User: One arginine stands out among the lysines on this target's surface, so I want to know what suits it and its neighbours. The target is a bacterial MarR family transcriptional regulator, a family of DNA-binding proteins.
Target: MSELSETEIEDKVLHYLSTVDMAKNRVVANAIGVEKALVDKAISRLAVADRIEYLYLGTSYIKLKGKP
The binder is a 90-residue minibinder.
Starting binder: NKEKEIKKILKEIKIILKEIEKLLKKLKKNKGDKKLINKLEKLLKETSEALDKTEKYIDDEDDKISDDFYYLRYIYVKGSKKFKKIINSQ

A model of the two together, with the target as the first chain:
Amino acid sequence: MSELSETEIEDKVLHYLSTVDMAKNRVVANAIGVEKALVDKAISRLAVADRIEYLYLGTSYIKLKGKP
Amino acid sequence: NKEKEIKKILKEIKIILKEIEKLLKKLKKNKGDKKLINKLEKLLKETSEALDKTEKYIDDEDDKISDDFYYLRYIYVKGSKKFKKIINSQ
């Protein structure tokens, strides 16, 4: 059984984040149907690549970089 | 094995905390940006408190532990690039 590639997971994360203002990692994982651990790593890669950013509001949130 | 993953993340958080302490020490010694110093001190305090809570309430803090690890790593990566540039220019 083939698993989703890192790129496929990243694309799903970006797609989901395009539909919301911000989200917690768990919400993203549930929404795209991918294991939290894999989503955490995908989000980290996207953040380093400057595609998303972290917001710290007592806990961490993520959002797409770009238009407010 | 969630317990094994959590222990691994806790170990990596401790390593990142030590690296942030080293950066803070260099910033203070070189009279670095006061705003950056304040941000790093706040991050150090908040991460240390989260680590203490994690050790006490490991089942209650699962997502927070992993989320904070990746947030801290992101801040460290961005901060360390800035400091490596300063150090290498000397």
What does the site look like?

Advisor: The arginine is R26, on a helix with K36 and K41 nearby and K24 in a loop, so this side is strongly basic. Beside it are small helix residues, A47 and V48, and strand tyrosines, Y54 and Y56. Everything here, poses and outcomes alike, is a computed prediction; no assay stands behind it, and real binding is unknown. Each replacement is tried on the current lead and kept only if it is predicted to be better. The starting pose is uncertain, so its contacts can't be trusted.

User: Step 1 is Y57N, on the binder's helix 2. A large aromatic becomes a small polar amide. What happens?

Advisor: The old Y57 has no dependable contact to lose, yet predicted binding is reduced, and the starting design stays in the lead. N57 has no reliable placement either. Losing the ring may matter, but the contacts don't show how.

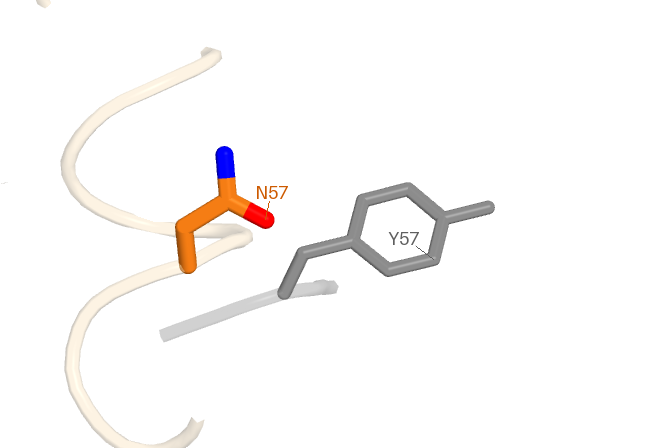
Close-up of Y57N, with the old side chain gray and the new one orange, the old binder laid onto the new pose, and no target residue (blue) close enough to be drawn. The close-ups each come from a single predicted structure, whose polar contacts are dashed; the description keeps to bonds found in a majority of the models.

User: Step 2 is D63E on helix 3. The acid stays and the side chain grows slightly. Does that matter?

Advisor: D63 has no settled partner in the starting model. The predicted effect is negative, so D63 stays. E63 isn't confidently placed, but since the charge is the same, the extra length is the likelier culprit.

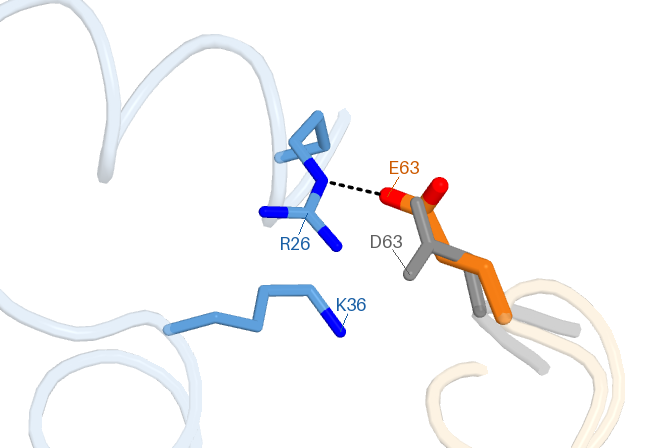
Close-up of D63E, with the target's R26 and K36 drawn.

User: Step 3 is K64E, next door on helix 3, turning a positive charge negative. K64 has no firm contact at this point. Which way does it go?

Advisor: Neither: predicted binding is essentially unchanged, and the lead keeps K64. The new E64 rests against the target's T59. Charge alone seems not to decide this position, at least in the starting design.

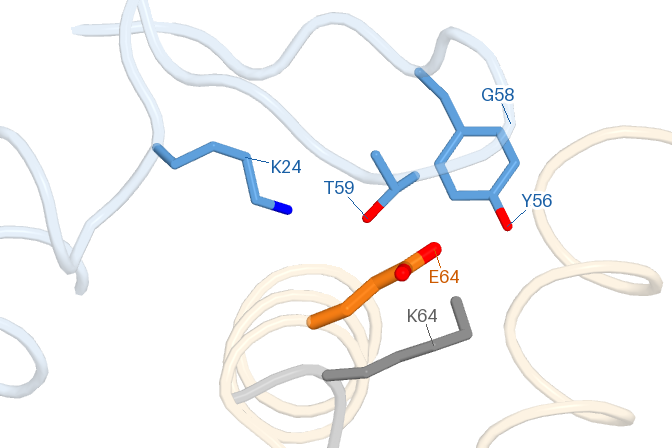
Close-up of K64E, with the target's K24, Y56, G58 and T59 drawn.

User: Step 4 is Y74W, further along helix 3, trading one aromatic for a bulkier one. Y74 also lacks a trustworthy contact so far. Is bigger better?

Advisor: Not by this prediction. The variant is inferior by the score, and Y74 remains. W74 gains no dependable contact; its larger ring, without tyrosine's hydroxyl, may suit the space less well.

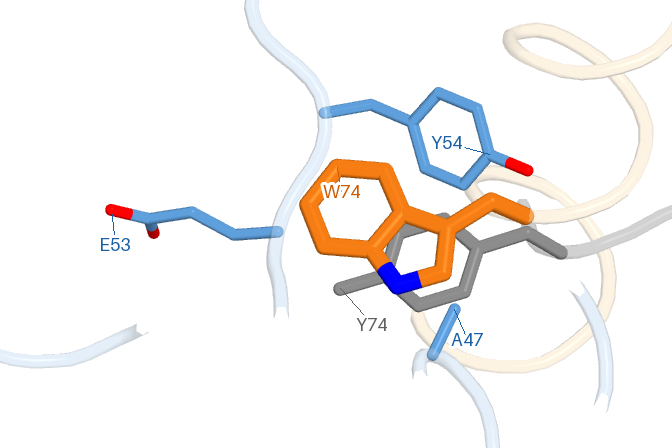
Close-up of Y74W, with the target's A47, E53 and Y54 drawn.

User: Step 5 is L51V on helix 2, a trim from one greasy side chain to a smaller one. L51 has no clear target contact. Is it neutral?

Advisor: No, it is predicted to bind more weakly, and L51 is retained. V51 has no reliable target contact either, so the interface doesn't explain the result. The smaller side chain may fill the binder's own interior less well.

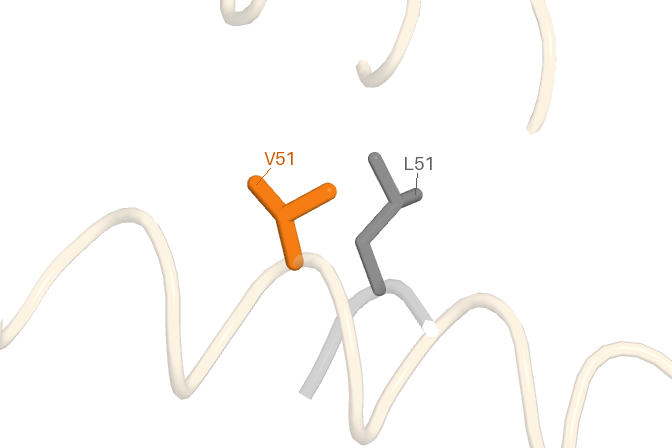
Close-up of L51V, with the old binder laid onto the new pose and no target residue close enough to be drawn.

User: Step 6 is Y71Q on helix 3, replacing an aromatic ring with a flexible polar chain. The partners of Y71 are still unclear. How does it fare?

Advisor: The replacement is predicted to destabilize the complex, so Y71 stays. Q71 finds no well-defined place. Loss of the ring's broad surface is a plausible reason.

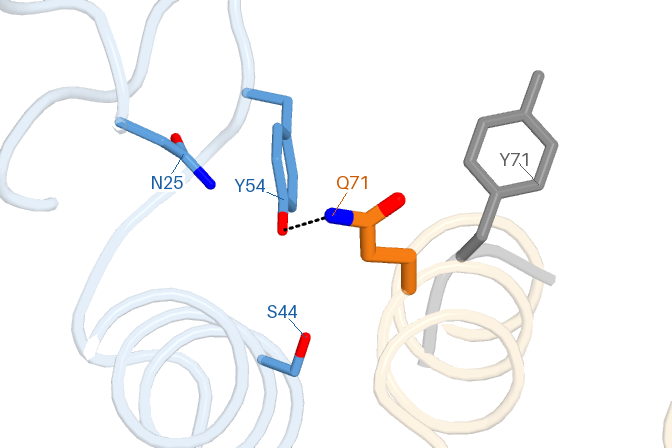
Close-up of Y71Q, with the old binder laid onto the new pose and the target's N25, S44 and Y54 drawn.

User: Step 7 is K81R, near the far end of helix 3. The positive charge is kept and the head group changes. K81 has no confident contact. Any difference?

Advisor: Yes: predicted binding is improved, and K81R becomes the current lead. R81 now hydrogen-bonds to the backbone of the target's V48. Arginine's larger head group has more hydrogen-bonding capacity than lysine's, which may help here.

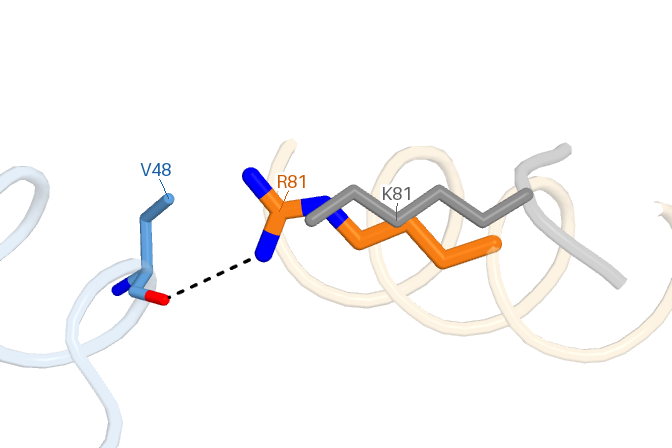
Close-up of K81R, with the target's V48 drawn.

User: Step 8 puts V77H on that lead. V77, one helical turn before R81, lies against the target's V48. Can histidine take its place?

Advisor: Apparently not. The predicted effect is strongly negative, and the lead is unchanged. H77 has no confident placement, perhaps because a polar ring is a poor match for a valine neighbour.

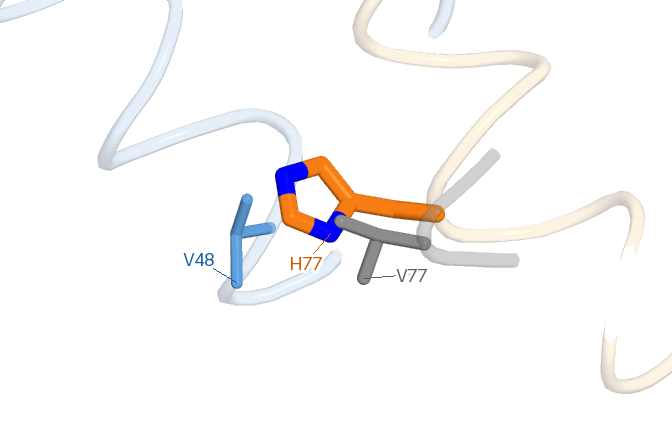
Close-up of V77H on the K81R lead, with the target's V48 drawn.

User: Step 9 returns to position 64 with K64R. In the current lead, K64 hydrogen-bonds to the target's Y56. Arginine could do the same, couldn't it?

Advisor: In principle, but it is predicted to bind more weakly, and K64 stays. R64 doesn't settle into a dependable contact. Its charge matches lysine's, so charge can't be the reason, and the contacts don't supply another.

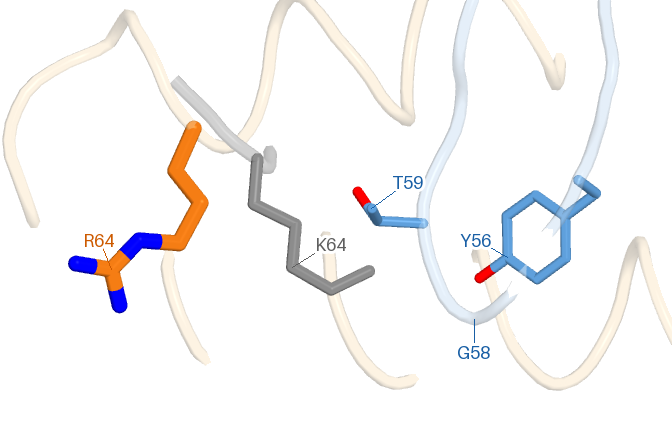
Close-up of K64R, with the target's Y56, G58 and T59 drawn.

User: Step 10 is K64Y, an aromatic at the same spot, again replacing the lysine that bonds to Y56. Would a ring do better?

Advisor: It is far inferior by the score, and K64 is kept once more. Y64 has no reliable contact in the model. A bulky ring may simply not fit here, though that is only an inference.

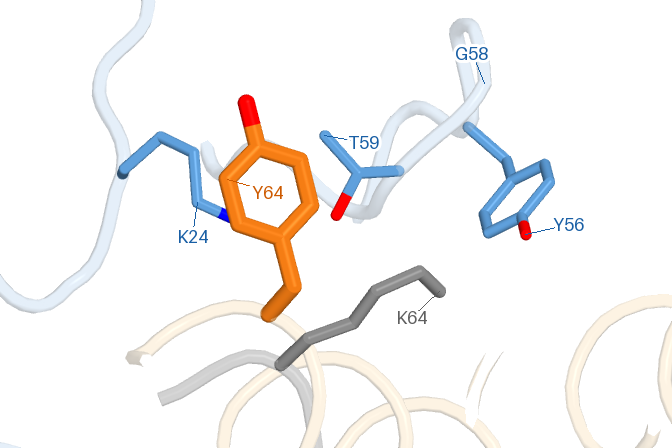
Close-up of K64Y, with the target's K24, Y56, G58 and T59 drawn.

User: Step 11 is Y74R. In the lead, Y74 lies against the target's A47 and Y54. What does a charged, flexible chain do there?

Advisor: The complex is predicted to be heavily destabilized, and Y74 holds its place. R74 has no dependable contact. A charged chain probably can't replace an aromatic ring beside alanine and tyrosine.

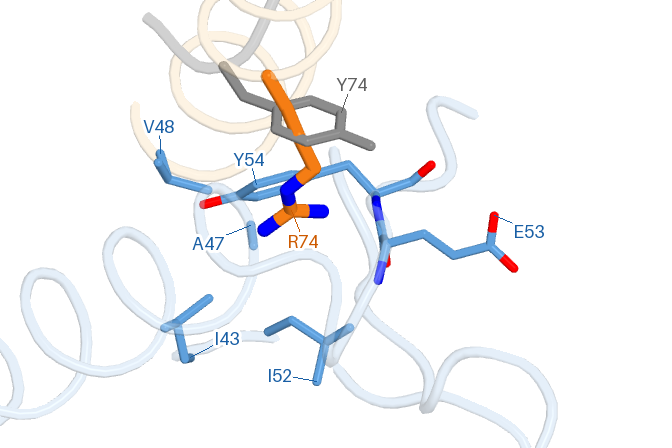
Close-up of Y74R, laid onto the earlier design's pose, with the target's I43, A47, V48, I52, E53 and Y54 drawn.

User: Step 12 is Y70H, also on helix 3. Y70 covers the target's D40 and S44. Is a smaller ring enough?

Advisor: Predicted binding is greatly reduced, so Y70 remains. The model gives H70 no confident position. Histidine's ring is smaller and more polar, and it may cover that surface less fully.

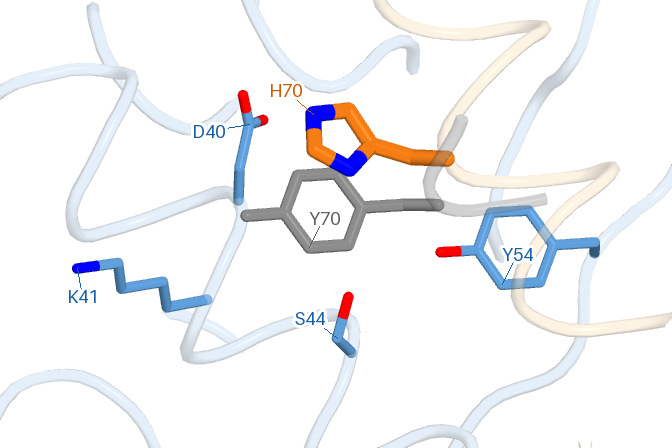
Close-up of Y70H, with the target's D40, K41, S44 and Y54 drawn.

User: Step 13 is T54V, back on helix 2. T54 only grazes the target's Y56, and valine is about the same size but lacks the hydroxyl. Does it register?

Advisor: Strongly: the variant is predicted to bind much more tightly, and K81R/T54V is the current lead. Yet V54 itself has no steady target contact. Elsewhere, D63 now meets R26 and Y71 meets S60, while K64 and D68 lose Y56 and D67 loses N25. A nonpolar side chain may help the binder's own packing, but the contacts can't confirm that.

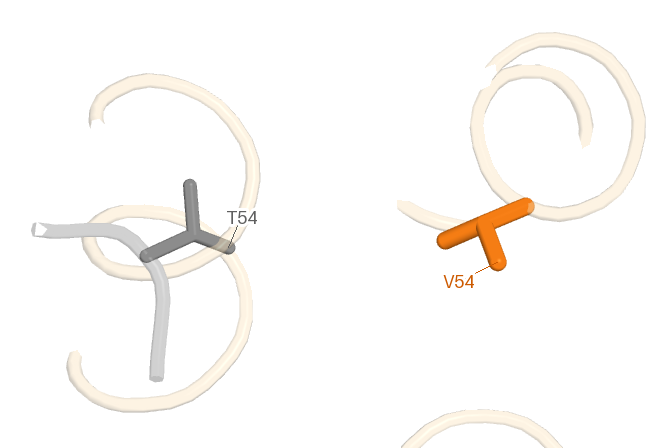
Close-up of T54V, with the old binder laid onto the new pose and no target residue close enough to be drawn.

User: Step 14 tries V77H again, now on this lead, where V77 has only a slight contact with V48. Is there more room for histidine?

Advisor: Its predicted effect is again strongly negative, and V77 stays. H77 does lie against V48 this time, and K53 and K64 reach Y56 while D67 reaches N25. But R81 loses its hydrogen bond to V48's backbone, and Y71 loses S60. As before, a polar ring seems ill suited to this valine.

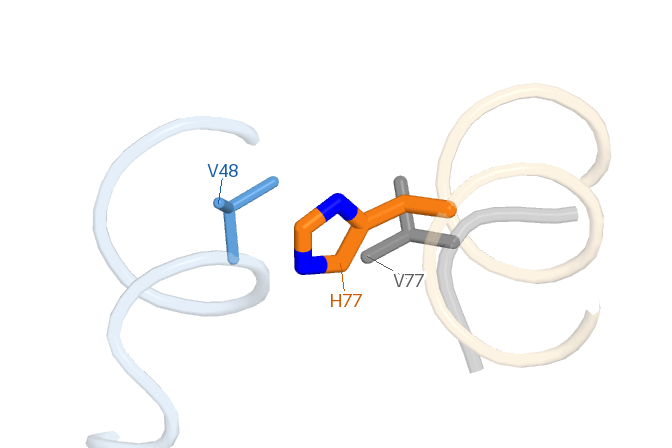
Close-up of V77H on the K81R/T54V lead, with the target's V48 drawn.

User: Step 15 is E46R on helix 2, an acid turned into a base. E46 has no steady contact with the target. Can it matter from there?

Advisor: By prediction, very much: binding is far weaker, and E46 is retained. R46 has no confident contact, so nothing direct explains it. One possibility is that added positive charge is unwelcome near such a basic target.

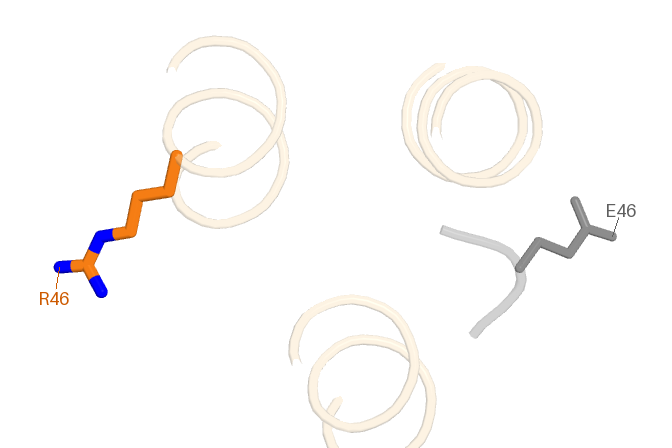
Close-up of E46R, laid onto the earlier design's pose, with no target residue close enough to be drawn.

User: Step 16 is D63E once more. In this lead, D63 forms salt bridges with both R26 and K36. Does glutamate keep them?

Advisor: Only the one to R26, and the variant is far inferior by the score, so D63 stays. E63 still touches K36 without the salt bridge. K53, V54 and Y57 gain contact with Y56, but S66 loses its hydrogen bond to K36 and Y71 loses S60. The longer acid seems to fit this pair less well.

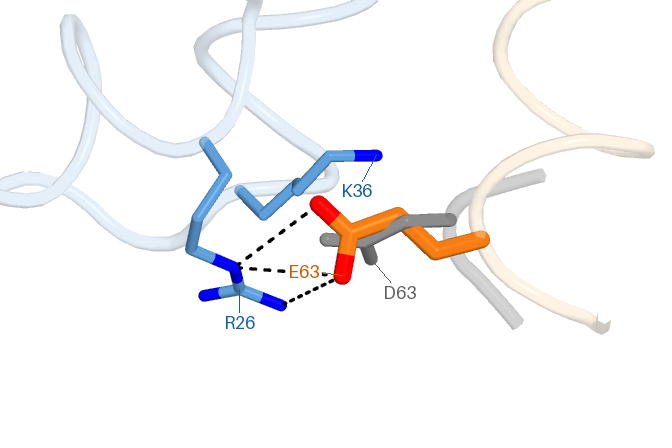
Close-up of D63E on the K81R/T54V lead, with the target's R26 and K36 drawn.

User: Which design comes out best, and what does its interface look like?

Advisor: The best is the start plus K81R/T54V, predicted to bind far more tightly than the start.
Final binder: NKEKEIKKILKEIKIILKEIEKLLKKLKKNKGDKKLINKLEKLLKETSEALDKVEKYIDDEDDKISDDFYYLRYIYVKGSRKFKKIINSQ
Its modelled interface is confident. D59 pairs with the target's K41, D63 with R26 and K36, and D67 with K24 and K36, although D67 also sits near the like-charged D40. S66 hydrogen-bonds to K36. Y70 covers D40 and S44, Y71 meets Y54, Y56 and S60, and Y74 lies on A47, E53 and Y54. R81 holds V48's backbone.

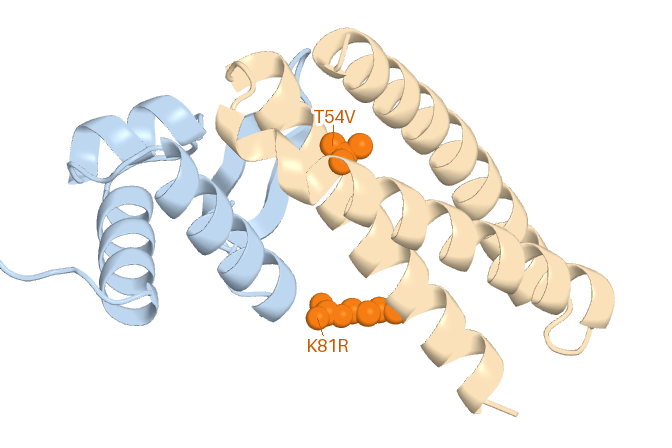
The whole final complex, with the target pale blue, the binder pale orange, and the side chains that differ from the start as orange spheres.

User: So what does this target want from a binder?

Advisor: The predictions favor a helix with two kinds of surface. Toward R26 and the lysines, it wants short acids: aspartate at 63 is preferred to glutamate in both tests, while D59 and D67 look suitable but are untested. Toward A47, Y54 and S60, it wants tyrosines at 70, 71 and 74; none of the histidine, glutamine, tryptophan or arginine replacements tried among them does as well.

Near V48, the predictions favor a small nonpolar residue at 77, where histidine fails twice, and arginine at 81. Position 64 is less clear: glutamate matches lysine in the starting design, but arginine and tyrosine score worse in a later one. Valine at 54 helps greatly without touching the target steadily, so positions outside the contact surface deserve attention too. What to avoid, by these predictions, is polar or charged replacement of the tyrosines, a polar ring beside V48, and reversing the acid at 46.